# Side-chain swaps in a minibinder against an X8 domain

The target was the X8 domain from Pentapetalae.

Target sequence: MLKDNNEVKTWCIAKPSSNETALSNNLQYACDNEMVDCGILEEGNACFCPNTLINHASIAMNLYYQANGHNYWDCDFMKSGLITISDPSYGDCKY

Starting minibinder sequence: GKLSKKEIIKMLLKAFKNRLEDMVRVVKENPEAFLKEGEDLEALFKRLFRKMEKQLEKHFKAKGLSISEGEDTLKEMKKEYLKEFLQ

Modelled complex:
């Protein structure tokens, strides 16, 4: 029996082993969704840096996951997503 | 400009359909990971569909719309994807 009944927030991040094709597809899929605003990934905004595909894809995947209610299938991304209970936010970038 | 009310409804429903396809694909690979005690596959699908509908309702509300605007389409999706889920 779980001792901890508190709701634990979860995030979706890209698996470190994801290849560039998967990351590019994930970024496009998540951001080509009117329920998700990927503007935070634009240059000058909080989540732009580091300017790497894995950073941008990971944040986009999480925006999609958060917007859709934290369902397991919303972080699958053809098995390239990883659900974490550790807040992956950094600097001014809030996942 | 801005998208019309009807265009926004179509986009919300299309996005929901894509997510529903993802749910069916992922859950069918290992339904046991999602089943609650006493559930059959039909009950599992209906529970997950309702959970997804509740989130869709939030998106409708965020756009100033009611989920009733998509009621007929959602009923059709539910029937179609339940069939696929049970195959």
């Amino acid at each position: 029996m779980l001792k901890d009944n508190n709701e634990v927030k979860t995030w979706c991040i890209a698996k470190p082993s994801s290849n560039e094709t998967a990351l590019s597809n994930n970024l496009q899929y998540a951001c080509d969704n009117e329920m998700v605003d990927c503007g935070i990934l634009e240059e000058g905004n909080a989540c732009f840096c580091p300017n790497t595909l894995i950073n941008h894809a990971s944040i986009a995947m999480n925006l999609y996951y958060q917007a859709n209610g934290h369902n397991y299938w919303d972080c699958d991304f053809m098995k390239s997503g990883l659900i974490t209970i550790s807040d992956p936010s950094y600097g001014d970038c809030k996942y | 400009g801005k998208l019309s009310k009807k265009e926004i409804i179509k986009m919300l429903l299309k996005a929901f359909k894509n997510r529903l396809e993802d749910m069916v694909r992922v859950v069918k690979e290992n339904p046991e990971a999602f089943l609650k005690e006493g559930e059959d596959l039909e009950a599992l699908f209906k529970r997950l569909f309702r959970k997804m509908e509740k989130q869709l309702e939030k998106h409708f509300k965020a756009k100033g719309l009611s989920i009733s605007e998509g009621e007929d389409t959602l009923k059709e999706m539910k029937k179609e994807y339940l069939k696929e889920f049970l195959q």

All structures and binding effects described here, however plausible, were computed rather than measured.

## The edge around target D76

The first trial combined R25->L and E29->R in binder helix 1, and the variant was predicted to bind worse than the starting design. R25 had formed a salt bridge with target D76 and rested against target M78, whereas L25 only grazed M78. R29 picked up the bridge to D76, but it placed a positive charge near target K79, the former partner of E29.

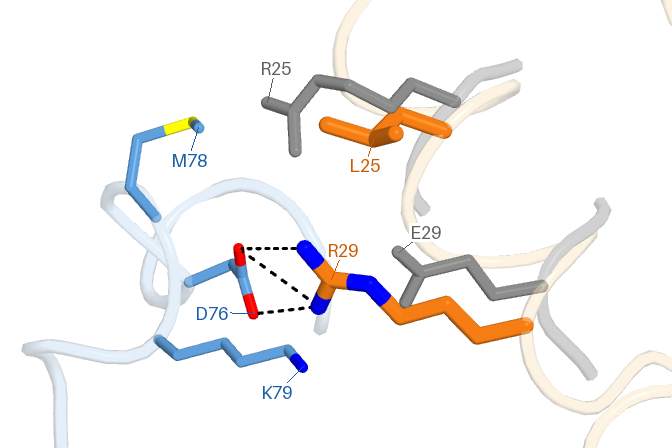
R25->L and E29->R with target D76, M78 and K79, showing old side chains in gray, new ones in orange and target residues in blue. In every panel, a dashed line is a polar contact in that particular model; the discussion ignores those that don't recur across predictions.

R25->L alone, again made in the starting design, was predicted to bind far worse. No reliable bound arrangement emerged. Leucine cannot pair with a carboxylate, and the milder loss in the first trial suggested that R29 had partly compensated by keeping a positive charge at target D76.

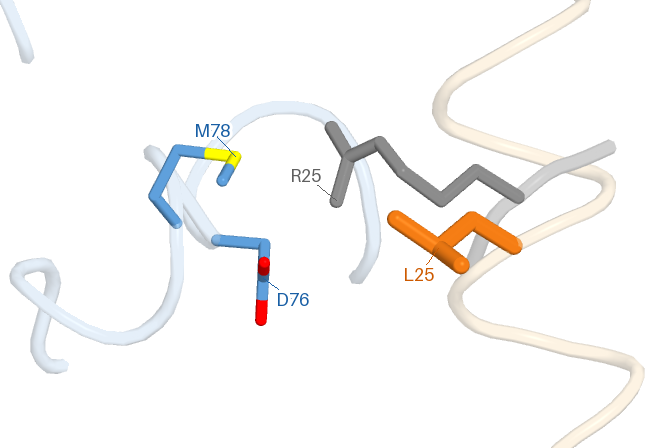
R25->L beside target D76 and M78.

## Around target Y72, W73 and D74

With V26->H in helix 1, predicted binding was far worse. Valine had nestled against target Y72, W73 and D76, and the histidine variant could not be placed with confidence. A larger, polar ring probably did not fit a space suited to a compact hydrophobic group.

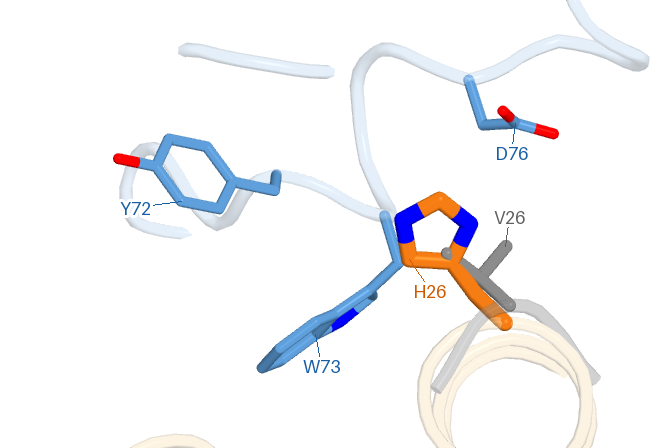
V26->H among target Y72, W73 and D76.

The swap F34->H, in the loop between the binder's first and second helices, was also predicted to bind far worse. Phenylalanine had touched both target Y72 and W73, while histidine retained only Y72. The smaller, more polar ring presumably covered this aromatic patch less well.

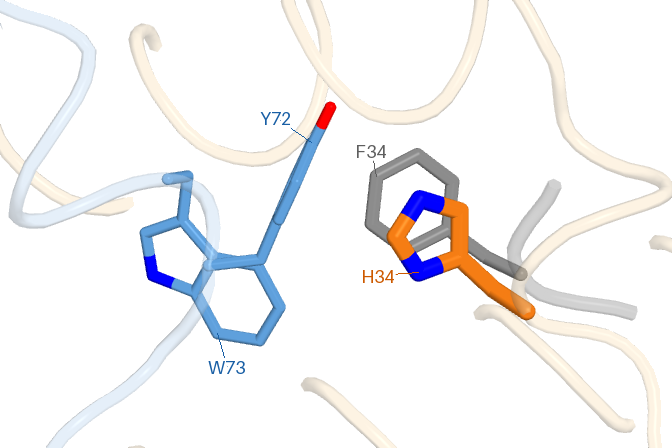
F34->H next to target Y72 and W73.

R19->I in helix 1 gave a design expected to bind far worse. Arginine had lain against target Y64 and N68, hydrogen-bonded to the side chain and backbone of N68, and formed a salt bridge with target D74. The variant yielded no dependable complex, plausibly because a short, nonpolar side chain could replace none of those polar bonds.

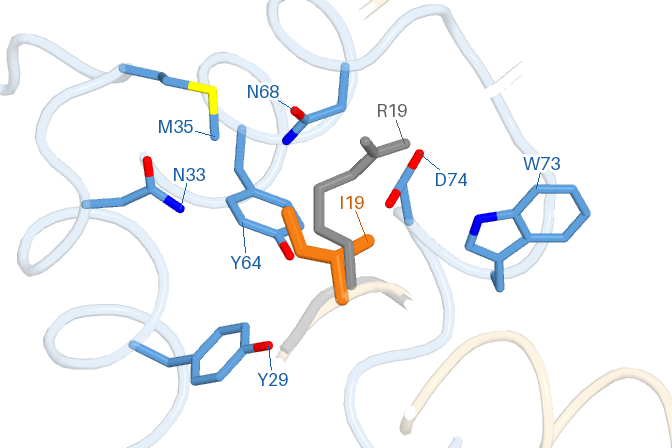
R19->I overlaid on the earlier design's pose, with target residues including Y64, N68 and D74.

## The flanks and the aromatic patch

The next trial paired R25->A in helix 1 with K63->Y in helix 2, and modelled binding was far worse. A25 made no lasting contact, and Y63 only brushed target E34 and M35. The salt bridges to target D76 and E34 were both gone, a likely cause, although the cost of each swap could not be separated.

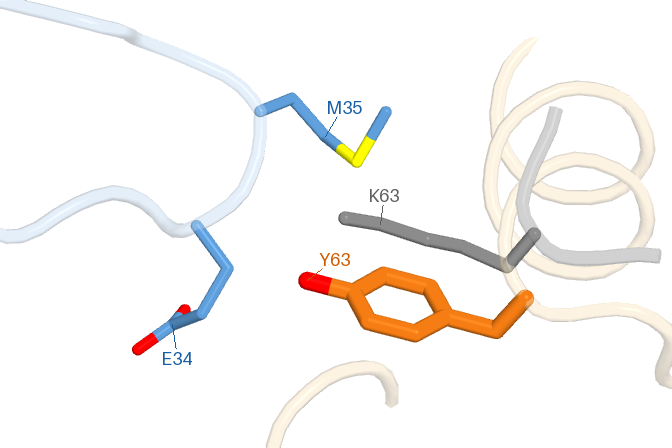
K63->Y near target E34 and M35.

Together, D22->L in helix 1 and L48->M in helix 2 were predicted to make binding far worse. D22 had hydrogen-bonded to target Y29, and L48 had leaned on target W73. Leucine could not supply that hydrogen bond, but with two swaps and no trustworthy model of the complex, the cause remained open.

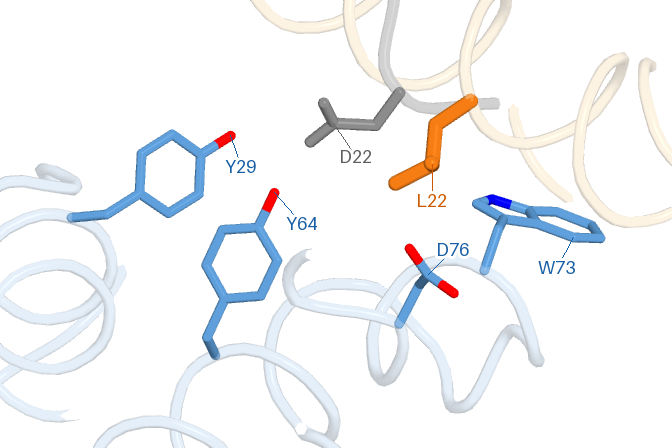
D22->L with target Y29, Y64, W73 and D76.

A33->M, in the loop after helix 1, was predicted to bind better than the starting design. Alanine had made no consistent contact, whereas methionine reached target Y72, probably extending the hydrophobic cover of the aromatic patch. Elsewhere, binder K63 gained packing against target E34. This variant became the parent sequence, on which further swaps were made and judged.

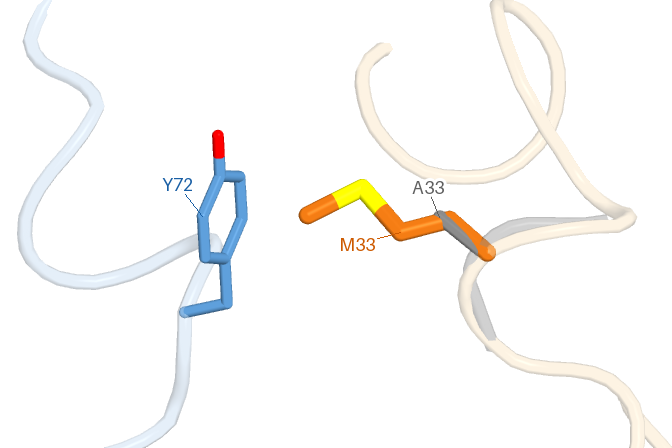
A33->M beside target Y72.

When L48->Y and H59->Y were both made in helix 2, the design was predicted to bind far worse than the parent sequence. Y48 still met target W73, and Y59 kept the contact with target M35 and the bond to the backbone of target A67, but lost histidine's hydrogen bond to target N68. Binder F34 and Q55 also came away from target W73 and N68, respectively, suggesting that one or both bulky rings disturbed the surrounding fit.

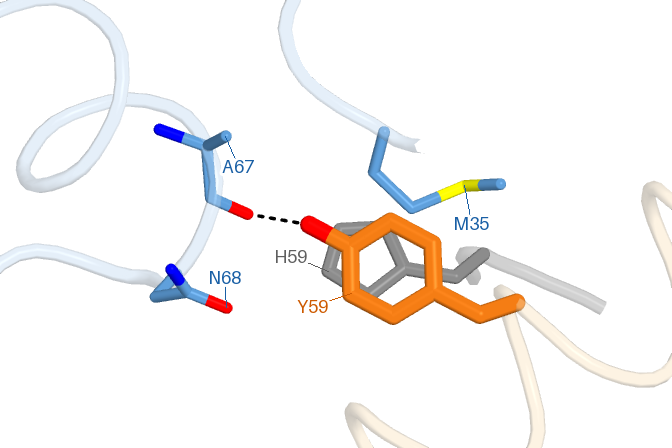
H59->Y with target M35, A67 and N68.

## Around target E34, Y29 and N68

Predicted binding was better after L3->K, in the binder's N-terminal loop. Leucine had scarcely reached target E34, while lysine formed a salt bridge with it. The new charge pair apparently outweighed the loss of the hydrogen bond between binder H59 and target N68. K3 joined M33 in the parent sequence.

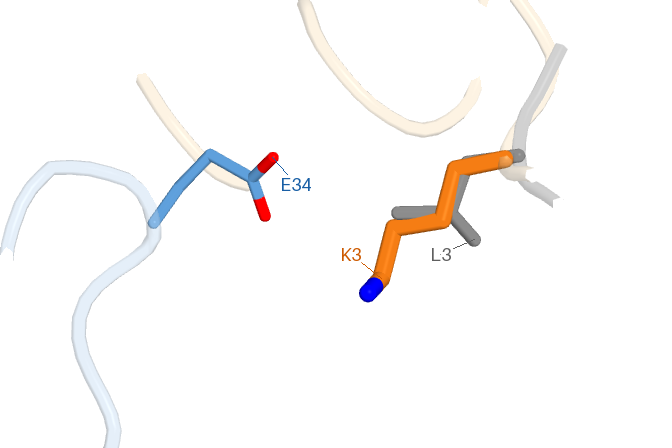
L3->K next to target E34.

The helix 2 swap K63->H was predicted to bind worse. Lysine had lain along target E34 and M35 and formed a salt bridge with E34, whereas histidine held no stable contact. Being shorter and mostly uncharged, it probably lacked both the reach and the attraction, and binder K3 did not appear to make K63 redundant. A new contact between binder N18 and target Y29 was not enough to compensate.

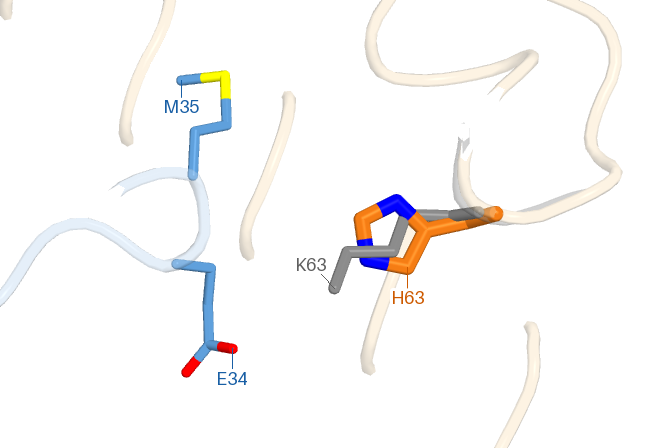
K63->H near target E34 and M35.

For D22->Y in helix 1, the prediction was far worse binding. Tyrosine gave up the hydrogen bond to target Y29, instead pressing against target D76 and bonding to the backbone of target M78. Binder R25 lost its salt bridge with D76, so the large ring seemed to have displaced interactions worth more than those it added.

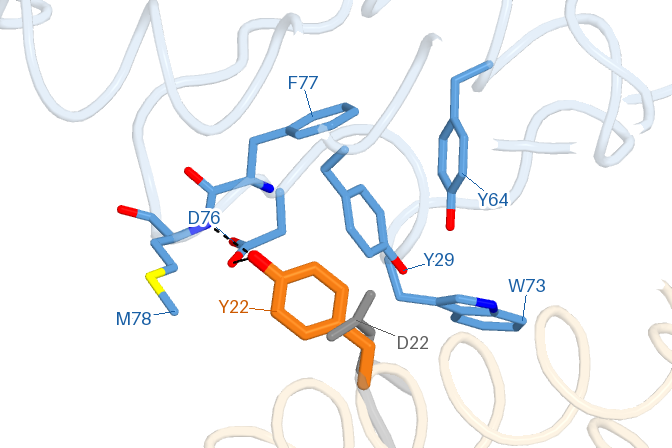
D22->Y with target residues including Y29, D76 and M78.

A trial combining Q55->T and H59->Q in helix 2 gave a design predicted to bind better. T55 kept a contact with target N68 but gave up those with target G69 and the backbone of target A67. Q59 preserved histidine's packing against target M35 and its bond to the A67 backbone, and restored a hydrogen bond to N68. A flexible amide may have suited this polar site, although neither swap was tested alone. Both entered the parent sequence.

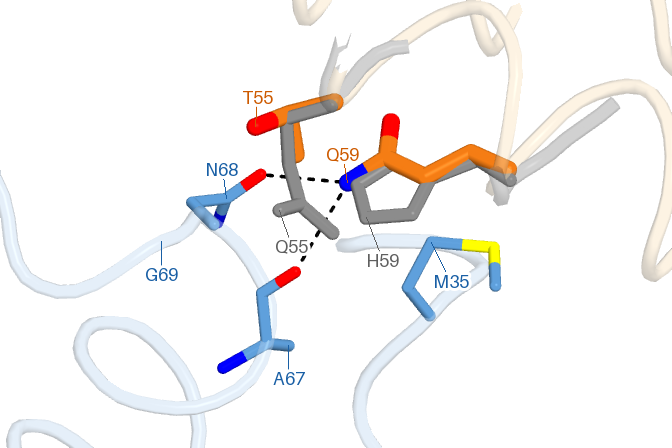
Q55->T and H59->Q with target M35, A67, N68 and G69.

## Along binder helix 1

With A15->N, the design was expected to bind better than the parent sequence. Alanine had only skimmed target N33. Asparagine settled against it and hydrogen-bonded to the backbone of target D32 and E34, probably satisfying polar groups that a methyl group could not. The backbone of binder N18 also gained a hydrogen bond to target Y29. The swap was carried forward.

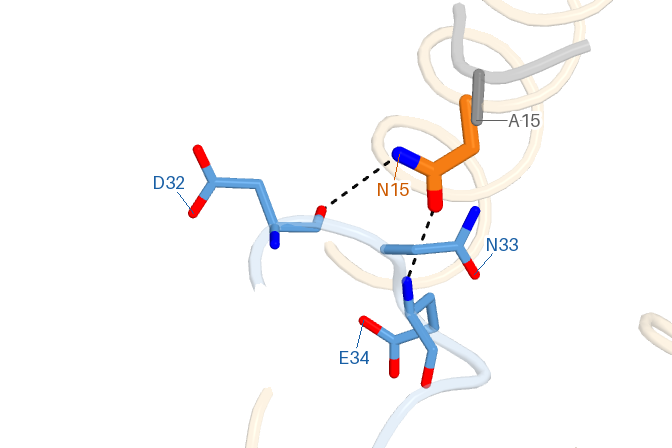
A15->N beside target D32, N33 and E34.

E29->A left predicted binding essentially unchanged. The salt bridge with target K79 disappeared and alanine made no lasting contact in its place. That pair therefore seemed to contribute little, as is common for salt bridges exposed to water. The parent sequence kept E29.

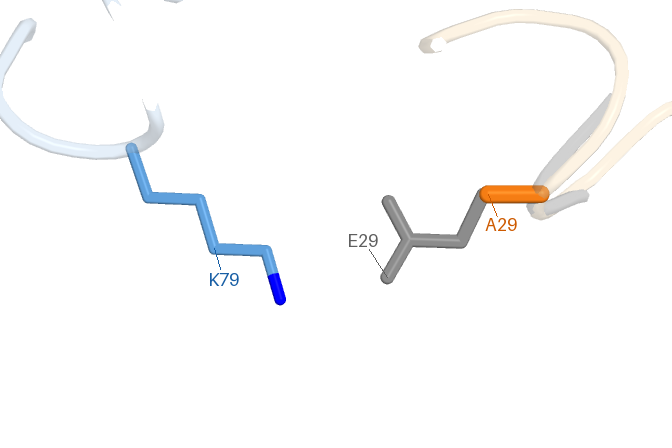
E29->A near target K79.

The M23->W variant was predicted to bind far worse. Tryptophan touched target W73, as methionine had, but binder V27 and M52 both lost contact with that residue. The rigid indole probably crowded a cluster in which several smaller side chains had fitted around the target ring.

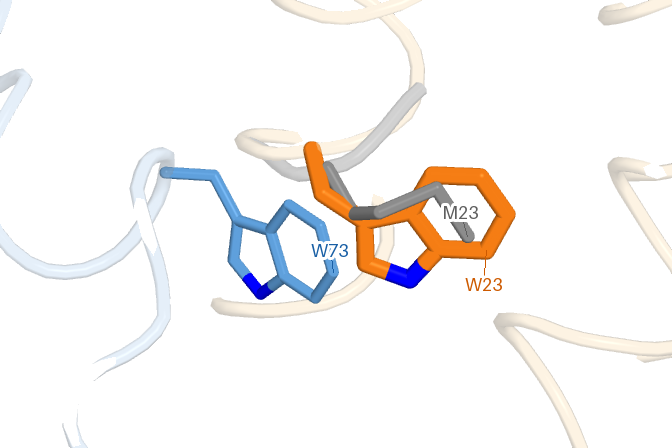
M23->W next to target W73.

After N18->F, the design was predicted to bind about as well as the parent sequence. Phenylalanine still lay against target Y29, but the hydrogen bond from the binder backbone was lost. Aromatic packing may have offset that loss, and the swap was not retained.

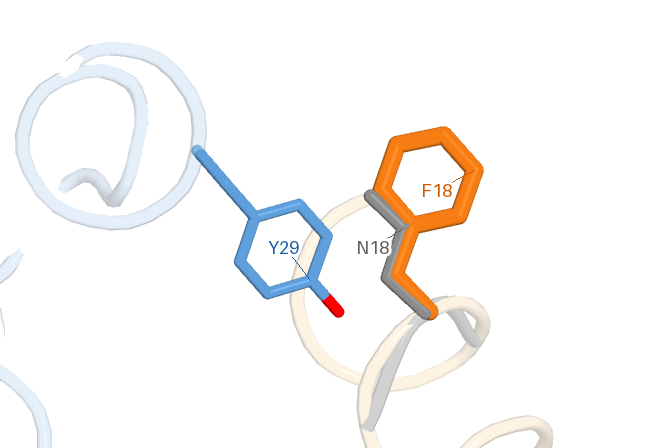
N18->F beside target Y29.

## The interface as a whole

The best design carried L3->K, A15->N, A33->M, Q55->T and H59->Q. It was predicted to bind far better than the starting design, and its interface was modelled with confidence.

Final minibinder sequence: GKKSKKEIIKMLLKNFKNRLEDMVRVVKENPEMFLKEGEDLEALFKRLFRKMEKTLEKQFKAKGLSISEGEDTLKEMKKEYLKEFLQ

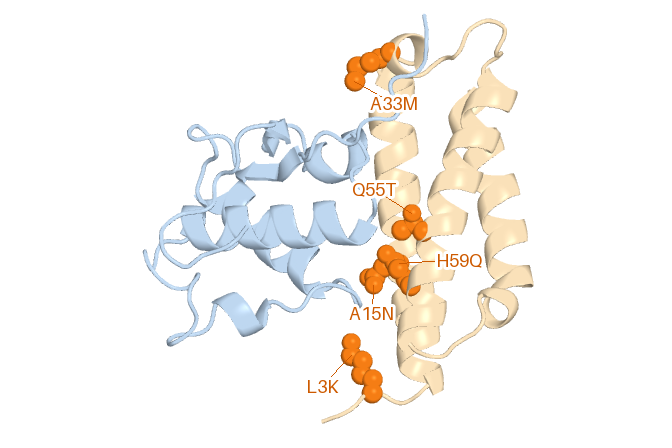
The final complex, with the target in pale blue, the binder in pale orange and the side chains that differ from the start as orange spheres.

The predictions favored a snug hydrophobic cluster around target Y72 and W73, built from binder M23, V26, V27, M33, F34, L48 and M52. Around it, they favored long, positive binder side chains facing the target's acids: R19 at D74, R25 at D76, and both K3 and K63 at E34. Hydrogen bonds completed the preferred surface, from binder D22 to target Y29, from an amide at binder position 15 to the target backbone, and from binder Q59, tested only with T55, to target A67 and N68.

The predictions disfavored large rings at binder positions 22 and 23, paired tyrosines at 48 and 59, histidine at 26 or 34, and loss of the positive charge at 19, 25 or 63. Binder positions 18 and 29 tolerated phenylalanine and alanine, respectively. Each single swap that improved predicted binding gave a suitable partner to a position that had made little or no contact, while leaving the hydrophobic cluster intact.